The target site on the BLUF domain-containing protein from Sphingomonas posed a problem of mixed chemistry: a helical surface of leucine, phenylalanine and methionine side chains, bordered by both acidic and basic groups. A binder had to cover the nonpolar surface while accommodating the charges around it.

Target sequence: MYRVIYVSRSLIGGQQGTLTSIVQAAAGRNRSATIAGMLWSDDHTFVQALEGEEAAVMITMPRILADHRHTDVEMVETRPIQAPRFGAWSMIKAGESALGDECGLFLVALAGMTDTPARRRMREVMMRSLH

Starting minibinder, 66 residues: MTKKERKKRLLREAKKMYKEAKAEFESKYGNKVLETPEELEEYYADYAFLYAAYQVYLMMKERVKQ

The two are predicted to dock like this:
């Protein structure tokens, strides 16, 4: 099992229809590849966490990095894991719903309290969304 | 949903997440001898998550007081 977490700058801003399409397409693709994930977004930032078999995650990452809807991608975490934390989630949009709040809190905990630039960027953005 | 109602939900969910992380950590490491670098790395990662979950819970608790 492998986990990847990244933070990036959104190029779609507050276009909610476009965000919904991104989430739906990612959920379909991740389900087929047996990848669980969470996607959070506001007007300027994407935060995504992915868990799955290493080969599946590593094949998926080039598509994400090449996606024209974001830029300035910073890797927060890239490591092997023994067990997934996301369970059976395929892709979940963070937001003010009950599920979105659960995902947002979980993403803050995944960012951790370690003070690296990428972790700080993720934590600050996520905490703002929970206000 | 009001901001007050959302703050209360966030506190409930943060507390739940912390309690579950704590129980999982204690179950996983209560009787485990850590022998390899990989095991130590996983232990520290799990501890970091538990610590962060606790800090998030405290932050949500403080926000409800305000």
């Amino acid at each position: 099992m492998y986990r990847v977490i990244y933070v990036s700058r959104s190029l779609i801003g507050g276009q909610q229809g476009t965000l919904t399409s991104i989430v739906q397409a990612a959920a379909g693709r991740n389900r087929s590849a047996t990848i669980a994930g969470m996607l959070w977004s506001d007007d300027h930032t994407f935060v995504q966490a992915l868990e799955g078999e290493e080969a599946a995650v590593m094949i998926t990452m080039p598509r994400i990095l090449a996606d024209h809807r974001h830029t300035d991608v910073e890797m927060v975490e890239t490591r092997p894991i023994q067990a997934p934390r996301f369970g059976a989630w395929s892709m979940i949009k963070a937001g003010e719903s009950a599920l979105g709040d659960e995902c947002g809190l979980f993403l803050v905990a995944l960012a951790g309290m370690t003070d690296t630039p990428a972790r700080r960027r993720m934590r600050e953005v996520m905490m703002r969304s929970l206000h | 949903m009001t901001k007050k109602e959302r703050k209360k939900r966030l506190l409930r969910e943060a507390k739940k997440m912390y309690k579950e992380a704590k129980a999982e950590f204690e179950s996983k490491y209560g009787n485990k001898v850590l022998e390899t670098p990989e095991e130590l790395e996983e232990y520290y990662a799990d501890y970091a998550f538990l610590y962060a979950a606790y800090q998030v819970y405290l932050m949500m608790k403080e926000r409800v007081k305000q």

The binder met the site with two helices. Each candidate was made from, and compared with, the best design so far, called the parent. All structures and binding effects here were computed, and none was measured experimentally.

## Candidate 1: positions 10 and 45

Leu10→Ile with Ala45→Ile increased predicted affinity, and this candidate became the parent. In the first helix, Ile10 kept leucine's contacts with the target's Asp101, Leu105 and Leu130. In the second, position 45 traded a marginal contact with target Arg79 for one with Met113. Such similar contacts did not explain the gain.

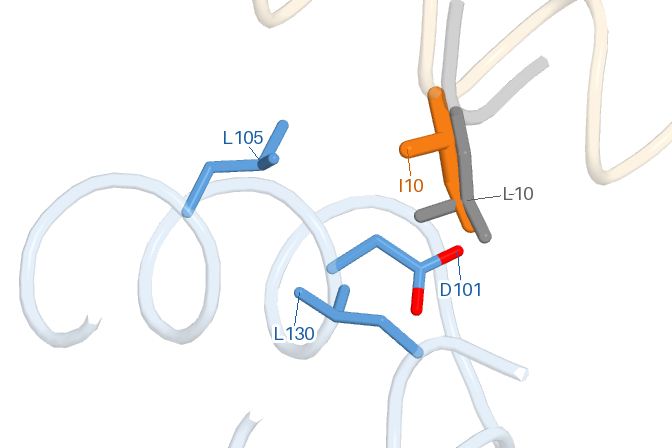
Leu10→Ile beside target Asp101, Leu105 and Leu130, with the old side chain gray, the new one orange and target residues blue. The close-ups each come from a single predicted structure, whose polar contacts are dashed; only those that persist from model to model count as bonds in the text.

## Candidate 2: positions 52 and 63

Ala52→Gly with Arg63→Gln left predicted binding essentially unchanged, so the parent stayed. Ala52 had rested against target Ala109, Gly112 and Met113, whereas glycine only grazed Ala109. Gln63 still met target His131 but lacked arginine's hydrogen bond to the Leu130 backbone, which therefore seemed dispensable.

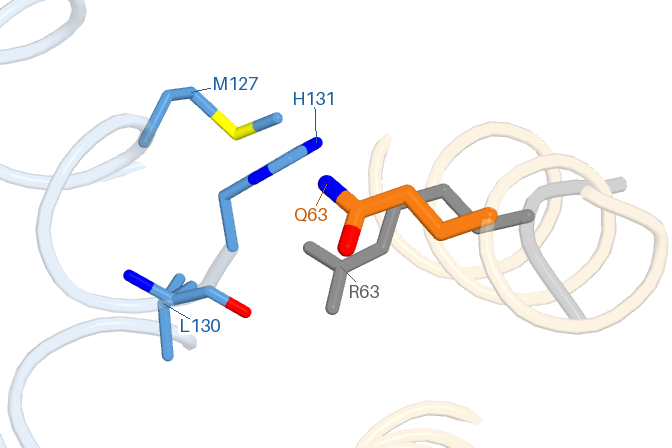
Arg63→Gln near target Met127, Leu130 and His131.

## Candidate 3: positions 9 and 10

Arg9→Ile with Ile10→Lys was strongly disfavored by the calculation. No reliable binding arrangement emerged. In the parent, Arg9 formed a salt bridge with target Asp101, and Ile10 lay against target Leu105 and Leu130. Removing the bridge or placing a charge among leucines could have been responsible.

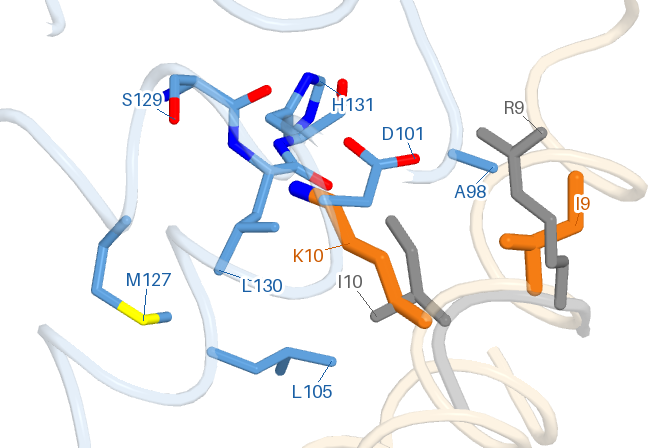
Arg9→Ile and Ile10→Lys overlaid on the parent's pose, near target Ala98, Asp101, Leu105 and Leu130.

## Candidate 4: positions 10 and 48

Ile10→Tyr with Ala48→Phe came out far behind in the prediction. Tyr10 lost contact with target Leu105, and binder Arg6 lost its links to target Asp101, Ser129 and Leu130. Position 48 touched target Met113 either way. The ring at position 10 may have disturbed the first helix's fit, although Phe48 could also have contributed.

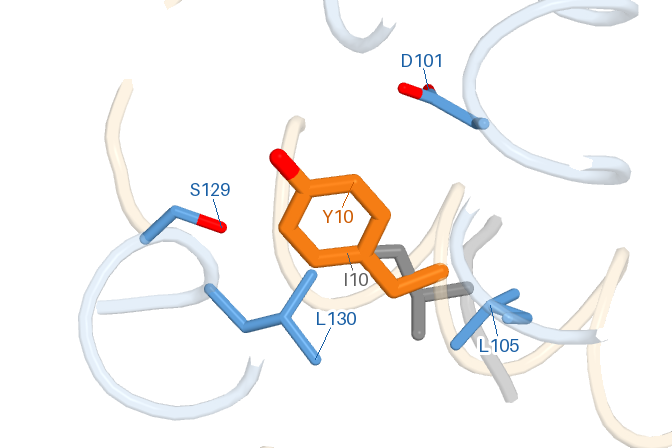
Ile10→Tyr with target Asp101, Leu105, Ser129 and Leu130.

## Candidate 5: positions 42 and 59

With Glu42→Gln and Met59→Glu, predicted binding improved, and both were carried forward. Position 59 exchanged nonpolar contact with target Met127 for a salt bridge to Arg123. Gln42 sat more closely against target Gln82, which also gained a hydrogen bond from binder Lys28. Better polar pairing at either location could have accounted for the result.

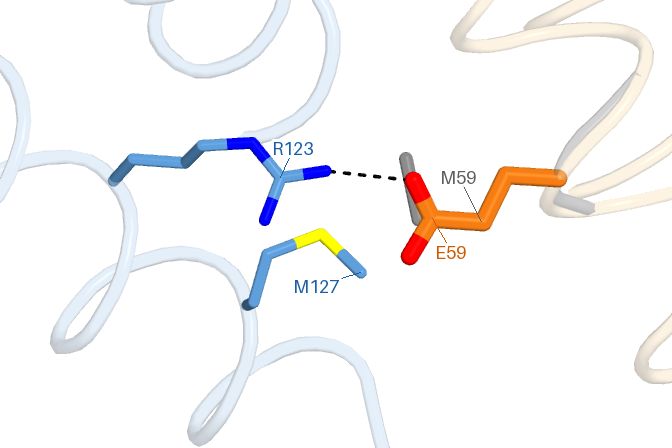
Met59→Glu beside target Arg123 and Met127.

## Candidate 6: positions 49 and 60

Phe49→Tyr with Met60→Ala was predicted to be very damaging. Tyr49 retained the ring's contacts with target Phe106, Ala109 and Met113, but Ala60 no longer reached target Leu105 and Met127. Lost methionine packing was a plausible cause, as was the cost of bringing a hydroxyl into nonpolar surroundings.

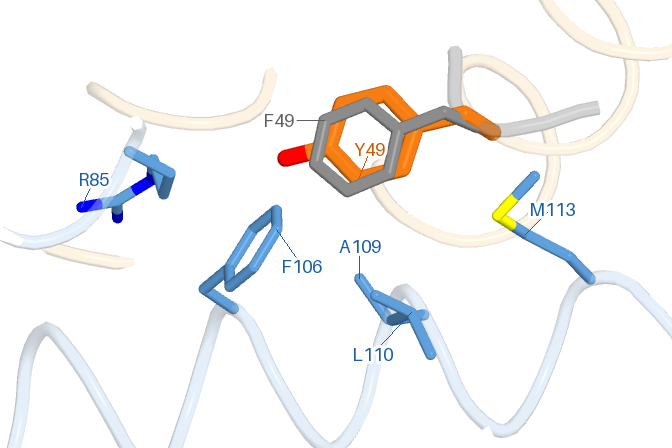
Phe49→Tyr among target Arg85, Phe106, Ala109, Leu110 and Met113.

## Candidate 7: positions 3 and 10

Lys3→His with Ile10→Arg sharply decreased predicted affinity. The binder could not be placed with confidence. Lys3 had only brushed target His131, so the likelier cause was the charge at position 10, facing target Leu105 and Leu130, as with lysine earlier.

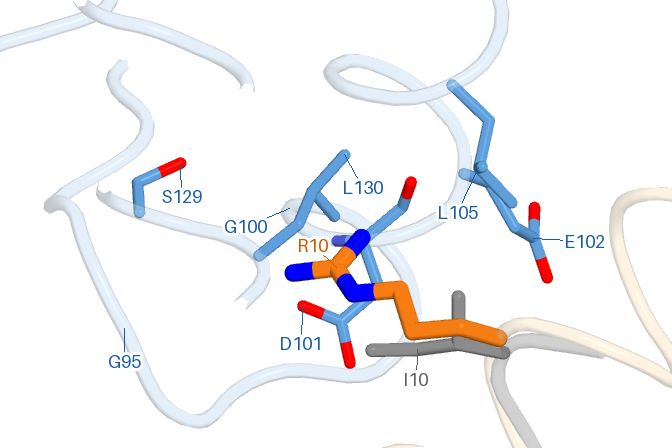
Ile10→Arg overlaid on the parent's pose, near target Asp101, Glu102, Leu105 and Leu130.

## Candidate 8: positions 52 and 59

Ala52→Leu with Glu59→Tyr greatly reduced predicted binding, and the model gave no dependable complex. Ala52 had sat close to target Ala109, Gly112 and Met113, where leucine may not have had room. Tyrosine also removed the charge that had paired with target Arg123.

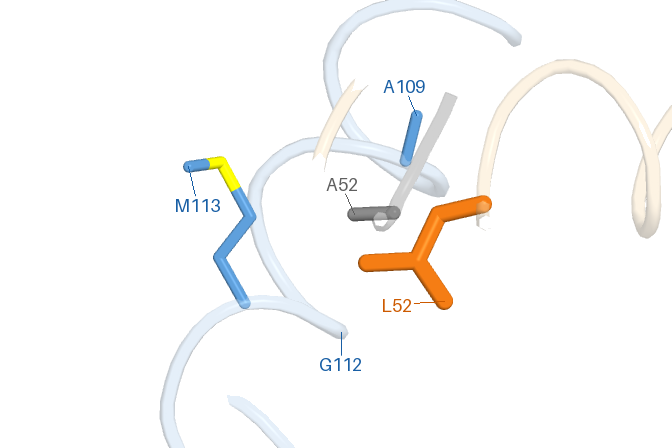
Ala52→Leu with target Ala109, Gly112 and Met113.

## Candidate 9: positions 3 and 14

The candidate carrying Lys3→Gly and Ala14→Pro fell far behind in the prediction. Its placement on the target was uncertain. Ala14 had contacted target Leu105 from within the first helix, while Lys3 was peripheral. Proline lacks the backbone hydrogen that helical bonding requires, so it probably distorted that helix.

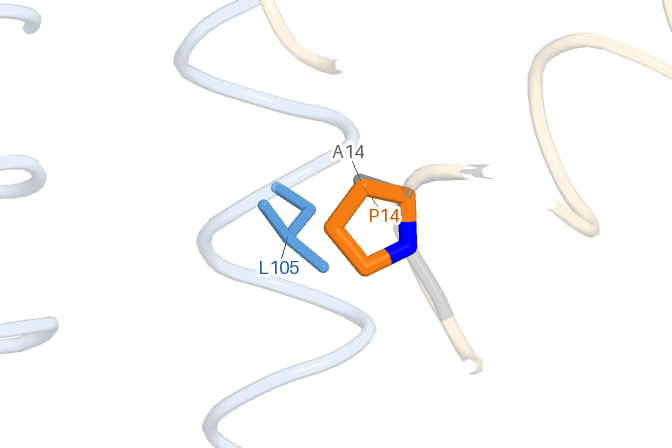
Ala14→Pro overlaid on the parent's pose, beside target Leu105.

## Candidate 10: positions 45 and 56

Ile45→Tyr with Val56→Thr came out ahead in the prediction and became the parent. Isoleucine had only skimmed target Arg79 and Met113. Tyrosine lay against both, as well as Glu77, and hydrogen-bonded to target Arg3 and Glu77. Binder Gln42 also gained a hydrogen bond to target Arg79. Thr56 met target Val108 and Ala109 more loosely than valine had, so tyrosine's reach and polar tip offered the likelier explanation, though its effect was not isolated.

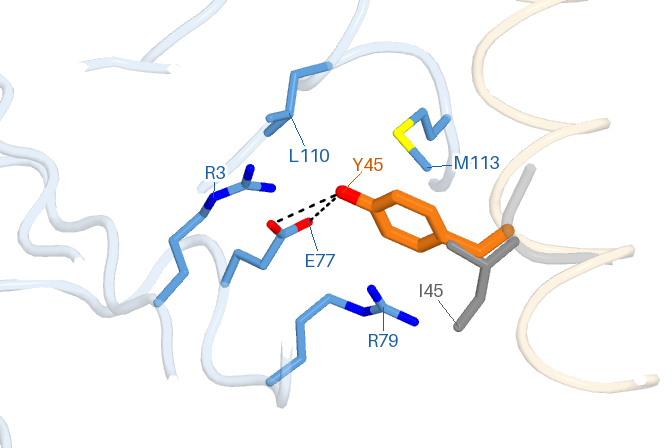
Ile45→Tyr among target Arg3, Glu77, Arg79, Leu110 and Met113.

## Candidate 11: positions 17 and 45

After Met17→Ala and Tyr45→Ile, predicted affinity decreased steeply. Ala17 gave up methionine's packing against target Leu105, Phe106 and Ala109. Ile45 could not hydrogen-bond to target Arg3 or Glu77, and the bond from binder Gln42 to target Arg79 disappeared. Both helices lost contacts, so both may have shared the cost.

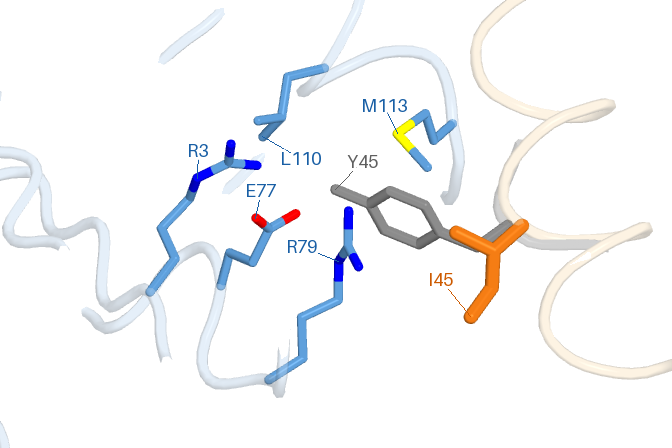
Tyr45→Ile near target Arg3, Glu77, Arg79, Leu110 and Met113.

## Candidate 12: positions 11 and 59

Leu11→Ala with Glu59→Thr was predicted to be tolerated, about level with the parent, which was retained. Neither residue at position 11 engaged the target consistently. Thr59 lost the salt bridge to target Arg123 and only grazed Met127, suggesting that the bridge was not essential and might not explain the gain in candidate 5.

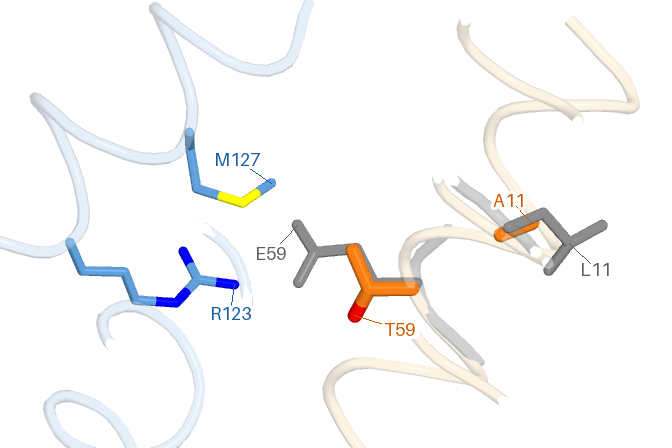
Glu59→Thr and Leu11→Ala, shown with target Arg123 and Met127.

## Candidate 13: positions 49 and 52

Phe49→Ala with Ala52→His was heavily disfavored by the calculation. Ala49 kept contact with target Met113 but lost Phe106, Ala109 and Leu110. His52 preserved alanine's contacts and added a hydrogen bond to the target's Gly112 backbone, while binder Tyr45 lost its bond to target Arg3. The new bond apparently could not offset the missing ring, crowding by histidine, or both.

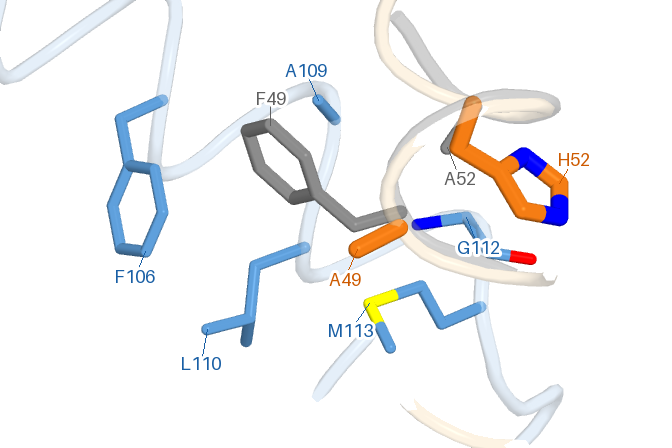
Phe49→Ala and Ala52→His against target Phe106, Ala109, Leu110, Gly112 and Met113.

## Candidate 14: positions 6 and 48

With Arg6→Gly and Ala48→Val, predicted binding was much reduced. Arg6 had formed a salt bridge with target Asp101, hydrogen-bonded to the backbone of Ser129 and His131, and rested on Leu130. Glycine kept only a faint contact with His131. Val48 still met target Met113, so losing arginine's network seemed the main cause, though added bulk at position 48 could not be excluded.

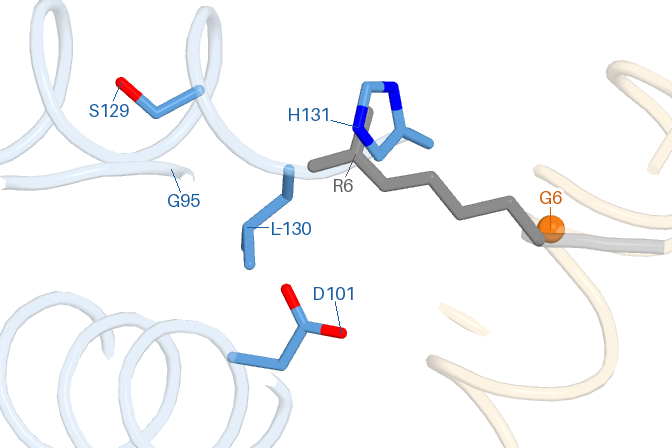
Arg6→Gly near target Asp101, Ser129, Leu130 and His131.

## Candidate 15: positions 10 and 45

Ile10→Leu with Tyr45→Ala, which restored the starting residues there, came out behind in the prediction. Leu10 touched the same target residues as isoleucine. Ala45 lost the interactions with target Arg3, Glu77 and Arg79, and binder Gln42 again lost its hydrogen bond, pointing to position 45 as the more probable cause.

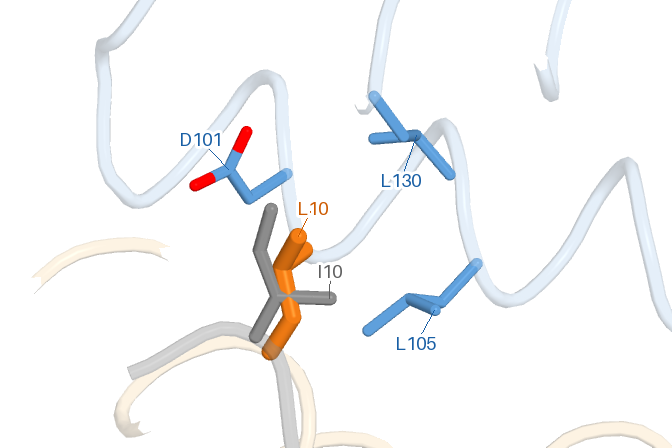
Ile10→Leu beside target Asp101, Leu105 and Leu130.

## Candidate 16: positions 45 and 49

Tyr45→Gln with Phe49→Tyr was predicted to be severely damaging. Although polar, Gln45 did not reproduce tyrosine's hydrogen bonds to target Arg3 and Glu77. Tyr49 gained a hydrogen bond to target Arg85 but lost contact with Ala109 and Leu110. Both candidates containing Tyr49 fared poorly, hinting that the hydroxyl was unwelcome, although each carried another substitution.

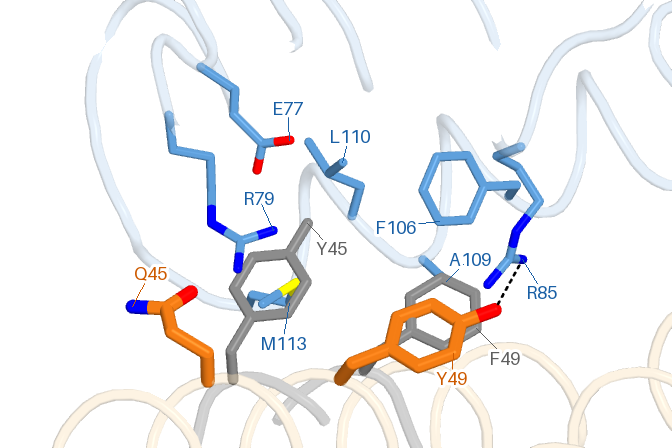
Tyr45→Gln and Phe49→Tyr with target Glu77, Arg79, Arg85, Phe106, Ala109, Leu110 and Met113.

## The resulting design

Candidate 10 was the best overall, far ahead of the start in the prediction and with a confidently modelled interface. It carried Leu10→Ile, Glu42→Gln, Ala45→Tyr, Val56→Thr and Met59→Glu.

Final sequence: MTKKERKKRILREAKKMYKEAKAEFESKYGNKVLETPEELEQYYYDYAFLYAAYQTYLEMKERVKQ

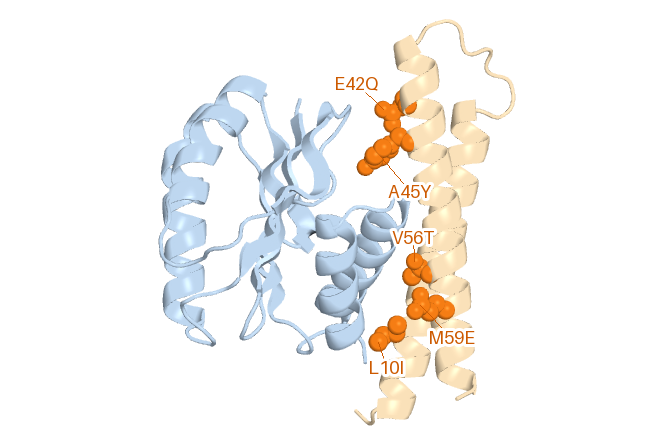
The final complex, with the target pale blue, the binder pale orange and side chains that differ from the start as orange spheres.

## What the predictions favored

Because substitutions came in pairs, preferences at single positions remained inferences. The predictions favored a nonpolar core on the binder: isoleucine or perhaps leucine at 10, methionines at 17 and 60, and phenylalanine at 49, together covering target Leu105, Phe106 and their neighbors. Small residues suited the close approaches, with alanine at 14 and alanine or glycine at 52.

Around that core, they favored binder Arg6, reaching target Asp101 and the backbone of Ser129 and His131, and binder Tyr45, reaching target Arg3, Glu77 and Arg79 with support from binder Gln42. Binder positions 11, 56, 59 and 63 allowed some change.

The changes to avoid were those found in strongly disfavored candidates: a positive charge or aromatic ring at 10, proline at 14, bulk at 52 and possibly 48, tyrosine at 49, and replacing Arg6, Met17, Tyr45, Phe49 or Met60 with a smaller residue.